# Side-chain swaps at an antibody interface with HPr

The target was HPr, a small phosphocarrier protein of the bacterial sugar phosphotransferase system. Its site consisted mainly of β-strands, together with a short loop and the edge of a helix.

HPr sequence: MTARTVTLGSKSGLHARPAAMFVQKAKSFQSQISLSKNDKTVNGKSILSVISLGALKGDQVLLQTNGEDADAALENLAGLLEQDLG

Starting antibody Fv: VH: EVQLVQSGAEVKKPGASVKVSCKASGYTRDVSVVHWVRQAPGQGLEWIGGIHPILGTTKYRQKFQGRVTMTADTSTSTVYMELSSLRSEDTAVYYCARQERIYEGDIIREGLKVWGQGTLVTVSS VL: DVQVTQSPSSLSASVGDRVTITCRSSQSALDSDGKNQLSWYLHKPGKAPQLLIYEASNRASGVPDRFSGSGSGTDFTLTISSLQPEDFATYYCMQRRDGTRTFGQGTKVEIK

Predicted complex (target, then binder):
Amino acid sequence: MTARTVTLGSKSGLHARPAAMFVQKAKSFQSQISLSKNDKTVNGKSILSVISLGALKGDQVLLQTNGEDADAALENLAGLLEQDLG
Amino acid sequence: EVQLVQSGAEVKKPGASVKVSCKASGYTRDVSVVHWVRQAPGQGLEWIGGIHPILGTTKYRQKFQGRVTMTADTSTSTVYMELSSLRSEDTAVYYCARQERIYEGDIIREGLKVWGQGTLVTVSS
Amino acid sequence: DVQVTQSPSSLSASVGDRVTITCRSSQSALDSDGKNQLSWYLHKPGKAPQLLIYEASNRASGVPDRFSGSGSGTDFTLTISSLQPEDFATYYCMQRRDGTRTFGQGTKVEIK
Repeated sequence: MTARTVTLGSKSGLHARPAAMFVQKAKSFQSQISLSKNDKTVNGKSILSVISLGALKGDQVLLQTNGEDADAALENLAGLLEQDLG
Repeated sequence: EVQLVQSGAEVKKPGASVKVSCKASGYTRDVSVVHWVRQAPGQGLEWIGGIHPILGTTKYRQKFQGRVTMTADTSTSTVYMELSSLRSEDTAVYYCARQERIYEGDIIREGLKVWGQGTLVTVSS
Repeated sequence: DVQVTQSPSSLSASVGDRVTITCRSSQSALDSDGKNQLSWYLHKPGKAPQLLIYEASNRASGVPDRFSGSGSGTDFTLTISSLQPEDFATYYCMQRRDGTRTFGQGTKVEIK
């Protein structure tokens, strides 16, 4: 299991376009991908679940990846979360 | 497989504080929230609160707000619950429980599956 | 605050009986992701609680298939299709809402 706490950079948080971009990229990895905020953990490959997290710009989320490409997934997806994607 | 081991029984006087520990042992692939639940004699289960050990975020039931503090030490895989201004009504068995993530394909489901053995806290004058 | 009420508070039944326990909440357990955040637990004196059902209807690993859960929103049911001697215990539902967990008051199942 690899994990990283990430501060969200997108103005819209994990909603609309930033959420769609994250999910699309997450699906490109073989690893299981999860995002946690407070007590809630969601599947990072599910758009409805990611949006339901209610994460806003500046929130800290925990990204966890598990699988053979977990390290690559962590680096790429953490970078995506930190960027301002709108 | 993960086991939760709690600190031993405590006897306290009214007005004191108690700090109960909950140590995770065994292999864990996930980090998840640890919850505290108590049962007073003749009463049902009562949720006290929870802490995410890495994010550091906490949530407490309103009636305990101001009297409970939960902390985590990731280097020892241990979570603590401290309850202050103890009263006789606080006499209970205190449990920690780990929020498990249950993977079913692309769905993550959660429940309180792994529980500690319980810690009896007795508050008597 | 969410209020969670179980019915009945206690019952007596014989081995082999079908037992149903209901859980009613003052506020919906349905989360924005379509999941009902309600779980069922078994608790025996001197032992830690045991998870039976999560997200209203899913059996936890190792739980016999005589246990089933149903319901959505505010009304939920735990069913034991054929009561066994090891099933006498107190049963609790628990709802998550907005990060808070609320247990029902419990249902004590006694074997006649």

All structures and binding effects described here were predicted, and none were measured. Antibody residues are marked HC (heavy chain) or LC (light chain), and unmarked residues belong to HPr. Numbering is sequential along each chain.

Initially, CDR-H2 lay against S36–N38, V61 and L62, while CDR-H3 reached Q32, D39 and T41–N43. LC R96 and LC R101 formed salt bridges with D39, and LC D31 formed one with K40. Each variant was built from, and compared with, the best design so far.

## 1. HC H52L/LC D33T

Predicted affinity fell sharply with HC H52L/LC D33T. HC H52 had only grazed S36, N38 and L62, as LC D33 had K40 and S52. The variant could not be placed reliably on HPr, and those faint contacts did not explain the loss.

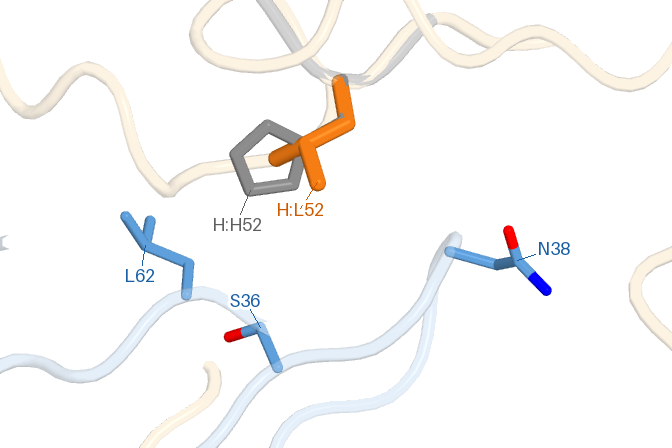
HC H52L laid onto the earlier pose, with the old side chain gray, the new one orange, and HPr S36, N38 and L62 blue. The close-ups each come from a single predicted structure, whose polar contacts are dashed; only those that persist from model to model count as bonds in the text.

## 2. HC L55I/LC D31F

HC L55I/LC D31F caused a large fall in predicted affinity. HC L55 in CDR-H2 had nestled against S36, K37, V61 and L62, and LC D31 had paired with K40. No dependable pose emerged. Phenylalanine cannot form a salt bridge, and isoleucine branches closer to the backbone than leucine, so either swap could have been responsible.

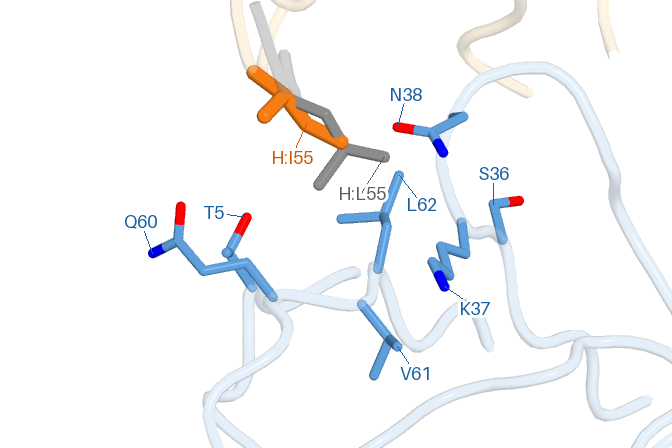
HC L55I laid onto the earlier pose, near S36, K37, V61 and L62.

## 3. HC Y103W/I107V

With HC Y103W/I107V, predicted affinity rose, and both CDR-H3 swaps were carried forward. The tyrosine had rested on Q32, whereas tryptophan also reached S34 and N43. HC 107 only brushed N43 before and after. The broader indole ring probably covered the strand surface better, although its effect was not isolated.

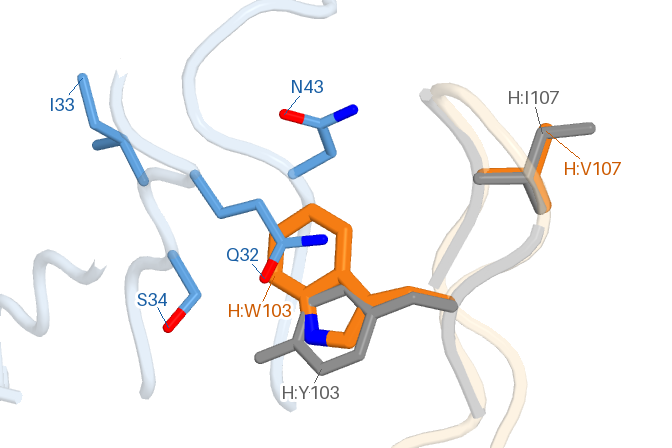
HC Y103W/I107V beside Q32, I33, S34 and N43.

## 4. HC I108R/LC R96Y

Predicted affinity fell steeply for HC I108R/LC R96Y, and its binding mode was uncertain. HC I108 had lain against V42 and N43, and LC R96 in CDR-L3 had bridged to D39. Placing a charge beside a valine and removing one beside an aspartate were both plausible costs.

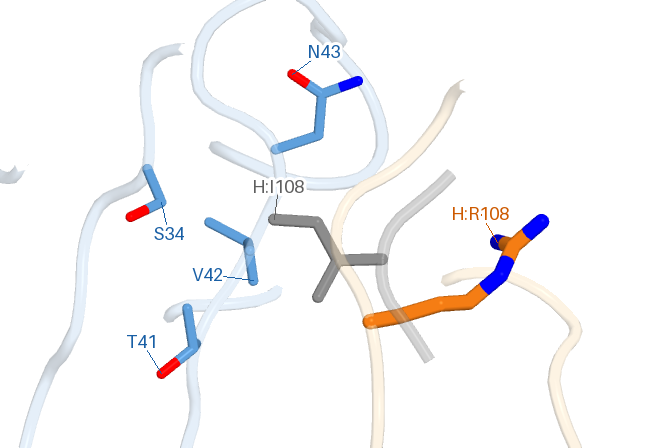
HC I108R near T41, V42 and N43.

## 5. HC V31S/L55T

HC V31S/L55T sent predicted affinity far down. HC V31 in CDR-H1 had hydrogen-bonded to Q64 through its backbone, which serine could in principle also do. The shorter, more polar threonine at HC 55 therefore seemed likelier to be at fault, by covering V61 and L62 poorly, but no reliable pose was available to support this.

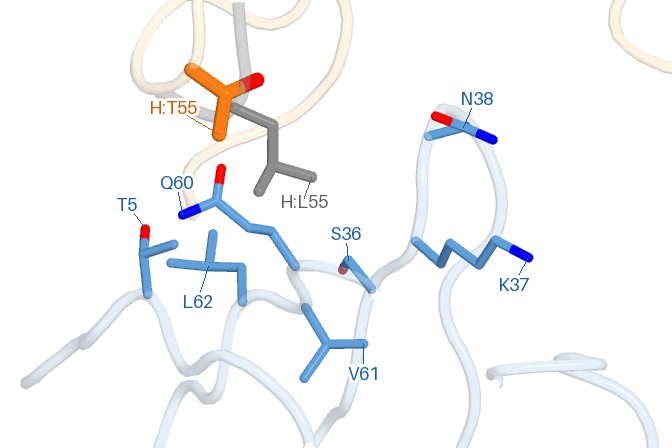
HC L55T laid onto the earlier pose, beside S36, K37, V61 and L62.

## 6. HC T57Y/D106Q

Predicted affinity held about level with HC T57Y/D106Q, which was not kept. Tyrosine turned a faint touch on N38 into packing against N38 and D39. Where HC D106 had made a backbone hydrogen bond to N43, glutamine lay against Q32, I33 and N43, bonding to N43 and the I33 backbone. Losses elsewhere, including the HC Q99 bond to D39 and HC W103 packing against S34, may have offset the gains.

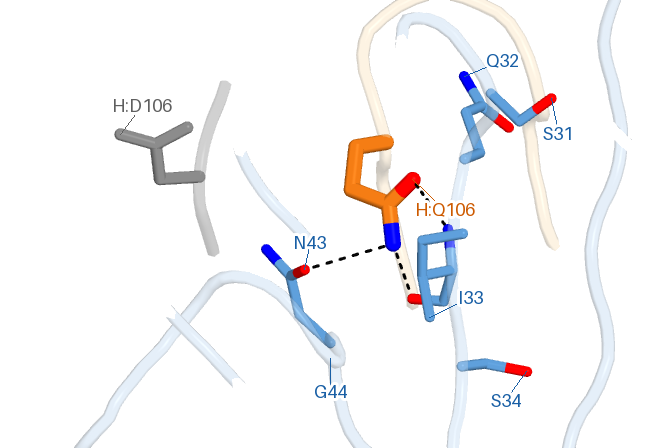
HC D106Q near Q32, I33 and N43, with the old binder laid onto the new pose.

## 7. HC V31L/LC G99F

HC V31L/LC G99F left predicted affinity about the same and was set aside. HC 31 lost its backbone bond to Q64, while LC F99 settled against N38 and D39, where glycine had only skimmed D39. Hydrogen bonds from HC D106 to N43 and HC E110 to T41 also disappeared, suggesting an even trade of polar contacts for packing.

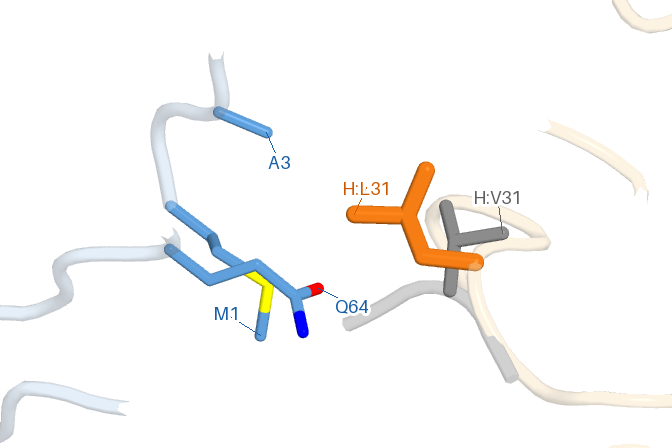
HC V31L near M1, A3 and Q64.

## 8. HC D30G/LC R96K

A large fall in predicted affinity followed HC D30G/LC R96K. HC 30 stayed in marginal contact with M1 and Q64. LC K96 kept the positive charge but lost the D39 salt bridge, and the LC D31 bridge to K40 went too. Arginine's reach and forked guanidinium group may have mattered beyond charge, although glycine could also have loosened CDR-H1.

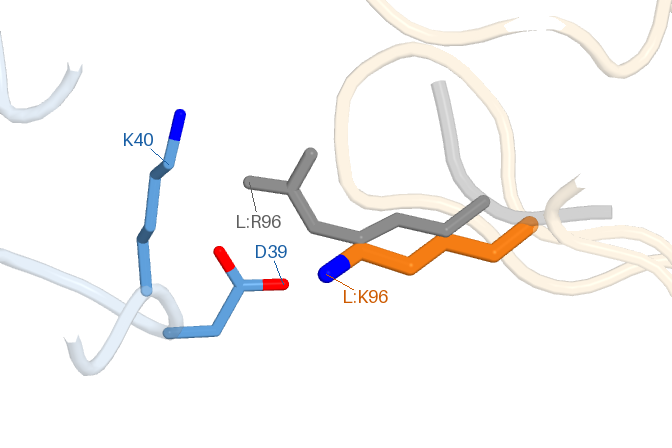
LC R96K beside D39 and K40.

## 9. HC R101K/LC S32T

Predicted affinity was essentially unchanged by HC R101K/LC S32T, and neither swap was retained. Lysine still lay against T41 but exchanged the arginine's hydrogen bonds to S36 and T41 for one to Q64. LC 32 remained at the fringe of K40 and S52. The arginine's particular bonds thus appeared replaceable.

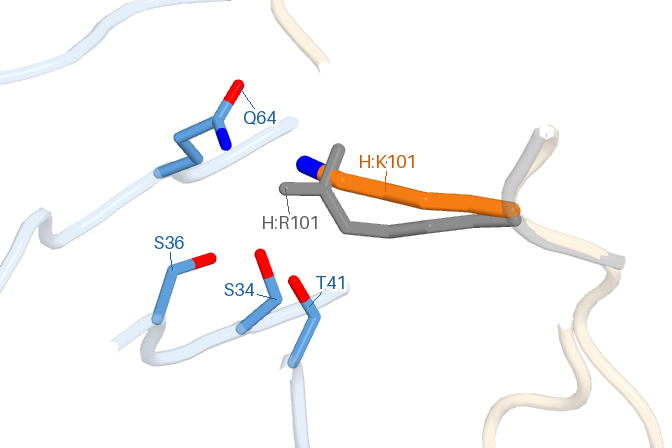
HC R101K among S34, S36, T41 and Q64.

## 10. LC D33L/R96T

For LC D33L/R96T, predicted affinity fell heavily. Leucine met helix residues L48 and S52, where the aspartate had made little contact. However, LC T96 no longer engaged D39, and LC D31 lost its bridge to K40. The added packing apparently could not make up for the missing charge pairs.

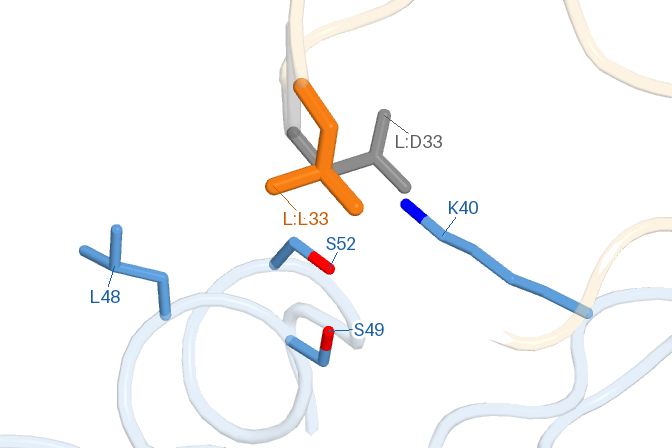
LC D33L near K40, L48, S49 and S52.

## 11. HC R101L/I108L

Predicted affinity rose with HC R101L/I108L, making this the best design so far. HC L101 stayed against T41 without the arginine's hydrogen bonds, and HC L108 added T41 to the isoleucine's contacts with V42 and N43. Elsewhere, HC R29 gained a hydrogen bond to Q32 and HC E110 lost one to T41. The leucines may have suited T41 by covering its methyl group without the cost of burying a charge, but neither could be credited alone.

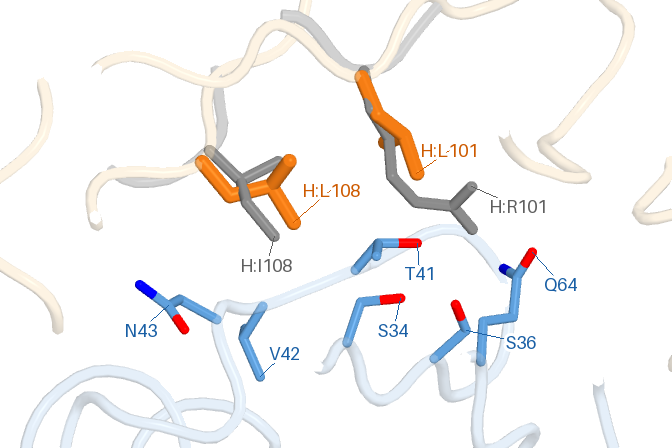
HC R101L/I108L with S36, T41, V42 and N43.

## 12. HC L55P/LC R96N

With HC L55P/LC R96N, predicted affinity fell sharply, and the modelled complex was unreliable. Proline constrains the backbone and probably could not reproduce leucine's fit against S36, K37, V61 and L62. Asparagine, short and neutral, could not supply the salt bridge to D39.

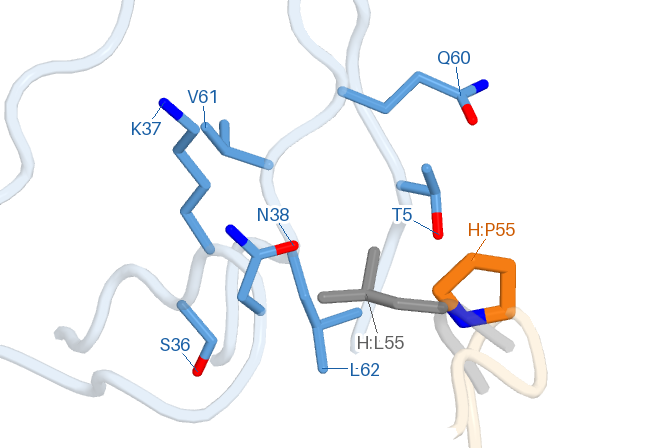
HC L55P near S36, K37, V61 and L62.

## 13. HC W103E/E110L

HC W103E/E110L produced a steep fall in predicted affinity. The tryptophan had by then covered Q32, I33, S34 and N43, whereas glutamate scarcely reached Q32. HC 110 lost its light contacts with D39–T41, HC R29 its bond to Q32, and HC L108 its packing against T41. Removal of the broad ring seemed the main cost.

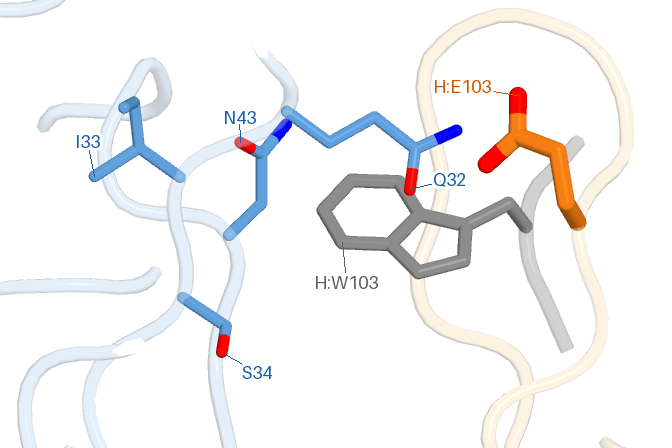
HC W103E beside Q32, I33, S34 and N43.

## 14. HC L101Y/LC D31S

Predicted affinity fell with HC L101Y/LC D31S. Tyrosine preserved the packing against T41 and added a hydrogen bond to it, but serine gave up the K40 salt bridge, and HC R29 lost its bond to Q32. These losses probably outweighed any benefit from the new bond.

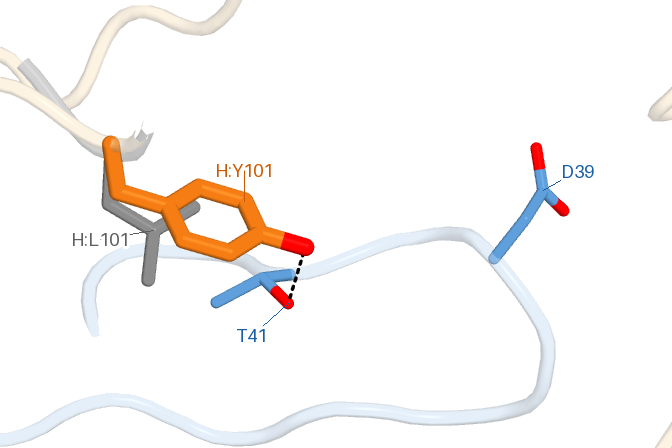
HC L101Y near D39 and T41.

## 15. HC R29Q/W103Q

The HC R29Q/W103Q variant showed a fall in predicted affinity. HC Q29 lost the hydrogen bond to Q32. HC Q103 bonded to Q32 through its own backbone but lacked the tryptophan's packing, and HC L108 eased away from T41. A flexible polar side chain again seemed a poor substitute for the ring, although either swap could have contributed.

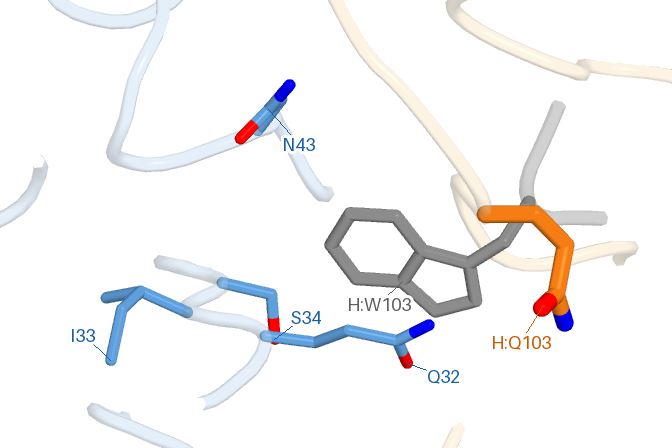
HC W103Q beside Q32, I33, S34 and N43.

## 16. HC V33F/G56L

HC V33F/G56L brought a rise in predicted affinity and was carried forward. In CDR-H1, phenylalanine covered both N38 and D39, where valine had met only D39. HC 56 had no lasting contact before or after, although its neighbor HC L55 now reached Q60. LC D33 also gained packing against S52, while HC Q99 lost its D39 bond and LC R96 came close to the like-charged K40. Fuller coverage of the loop was a plausible cause, as was an indirect effect of HC L56 on CDR-H2.

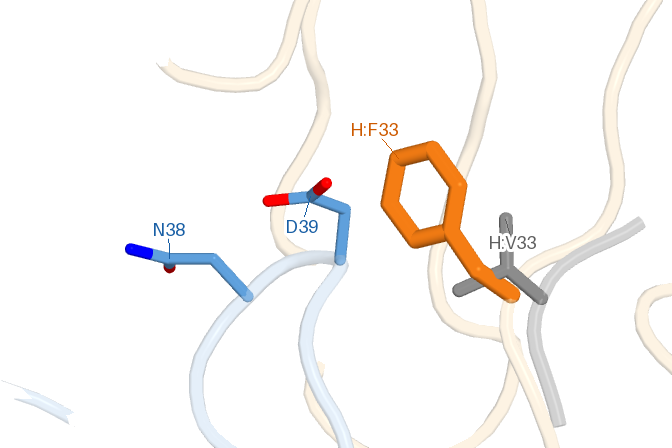
HC V33F beside N38 and D39.

## 17. HC H52Q/E110S

Predicted affinity hardly moved with HC H52Q/E110S, so the variant was not adopted. Glutamine pressed against N38, which histidine had only grazed, while serine lost the glutamate's hydrogen bond to the T41 backbone. HC L55 traded S36 and K37 for T5, and HC Q99 regained its D39 bond. The changes appeared to cancel.

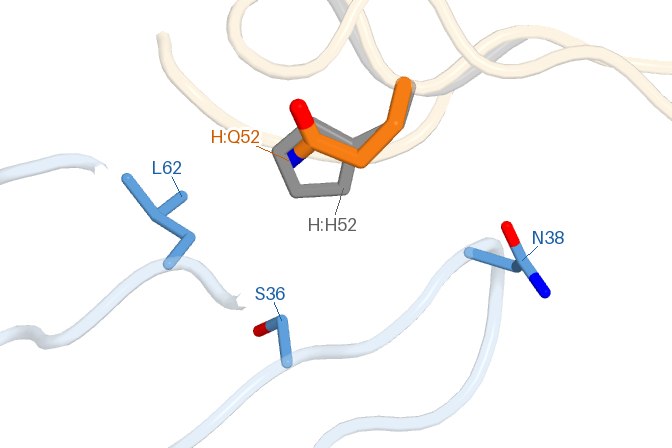
HC H52Q near S36, N38 and L62.

## 18. HC L55V/LC D31E

Predicted affinity fell far with HC L55V/LC D31E. Valine only brushed T5 and L62, where leucine had spanned S36, K37 and Q60–L62. LC E31 kept the K40 salt bridge, but LC R96 lost its bridge to D39. Valine was probably too short, although the longer glutamate may also have disturbed the neighboring charge pair.

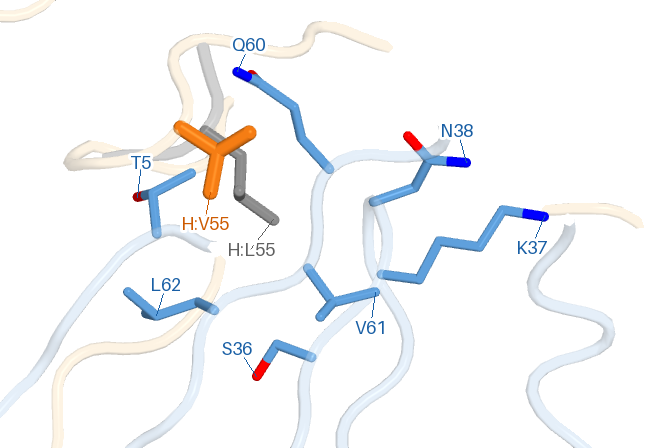
HC L55V with T5, S36, K37 and Q60–L62.

## The final design and what HPr wants from a binder

Variant 16 was the best overall, carrying HC V33F/G56L/R101L/Y103W/I107V/I108L and an unchanged light chain. Its predicted affinity was far above that of the start, and its interface was modelled with confidence.

Final sequence: VH: EVQLVQSGAEVKKPGASVKVSCKASGYTRDVSFVHWVRQAPGQGLEWIGGIHPILLTTKYRQKFQGRVTMTADTSTSTVYMELSSLRSEDTAVYYCARQELIWEGDVLREGLKVWGQGTLVTVSS VL: DVQVTQSPSSLSASVGDRVTITCRSSQSALDSDGKNQLSWYLHKPGKAPQLLIYEASNRASGVPDRFSGSGSGTDFTLTISSLQPEDFATYYCMQRRDGTRTFGQGTKVEIK

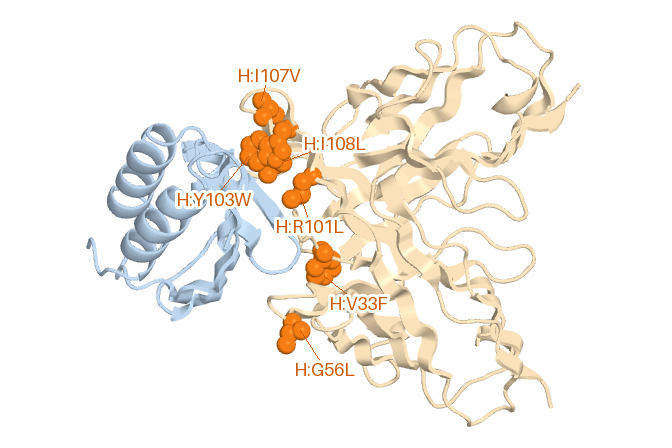
The final complex, with HPr pale blue, the antibody pale orange and side chains that differ from the start shown as orange spheres.

The predictions favored charge pairing at D39 and K40: arginines at LC 96 and LC 101 for the former, and aspartate at LC 31, joined in the final design by LC D33, for the latter. Around these, they favored well-fitted nonpolar side chains, even over polar target residues. That meant leucine at HC 55 against S36, K37 and Q60–L62, tryptophan at HC 103 over Q32, I33 and N43, leucines at HC 101 and HC 108 around T41, and phenylalanine at HC 33 on the N38–D39 loop.

The predictions argued against replacing HC L55 or LC R96, even with close relatives, against removing the charge at LC 31, and against exchanging HC W103 for a flexible polar residue. Extra contacts often brought no predicted gain when existing hydrogen bonds or salt bridges were lost with them. Because swaps always came in pairs, each of these single-position preferences remained an inference.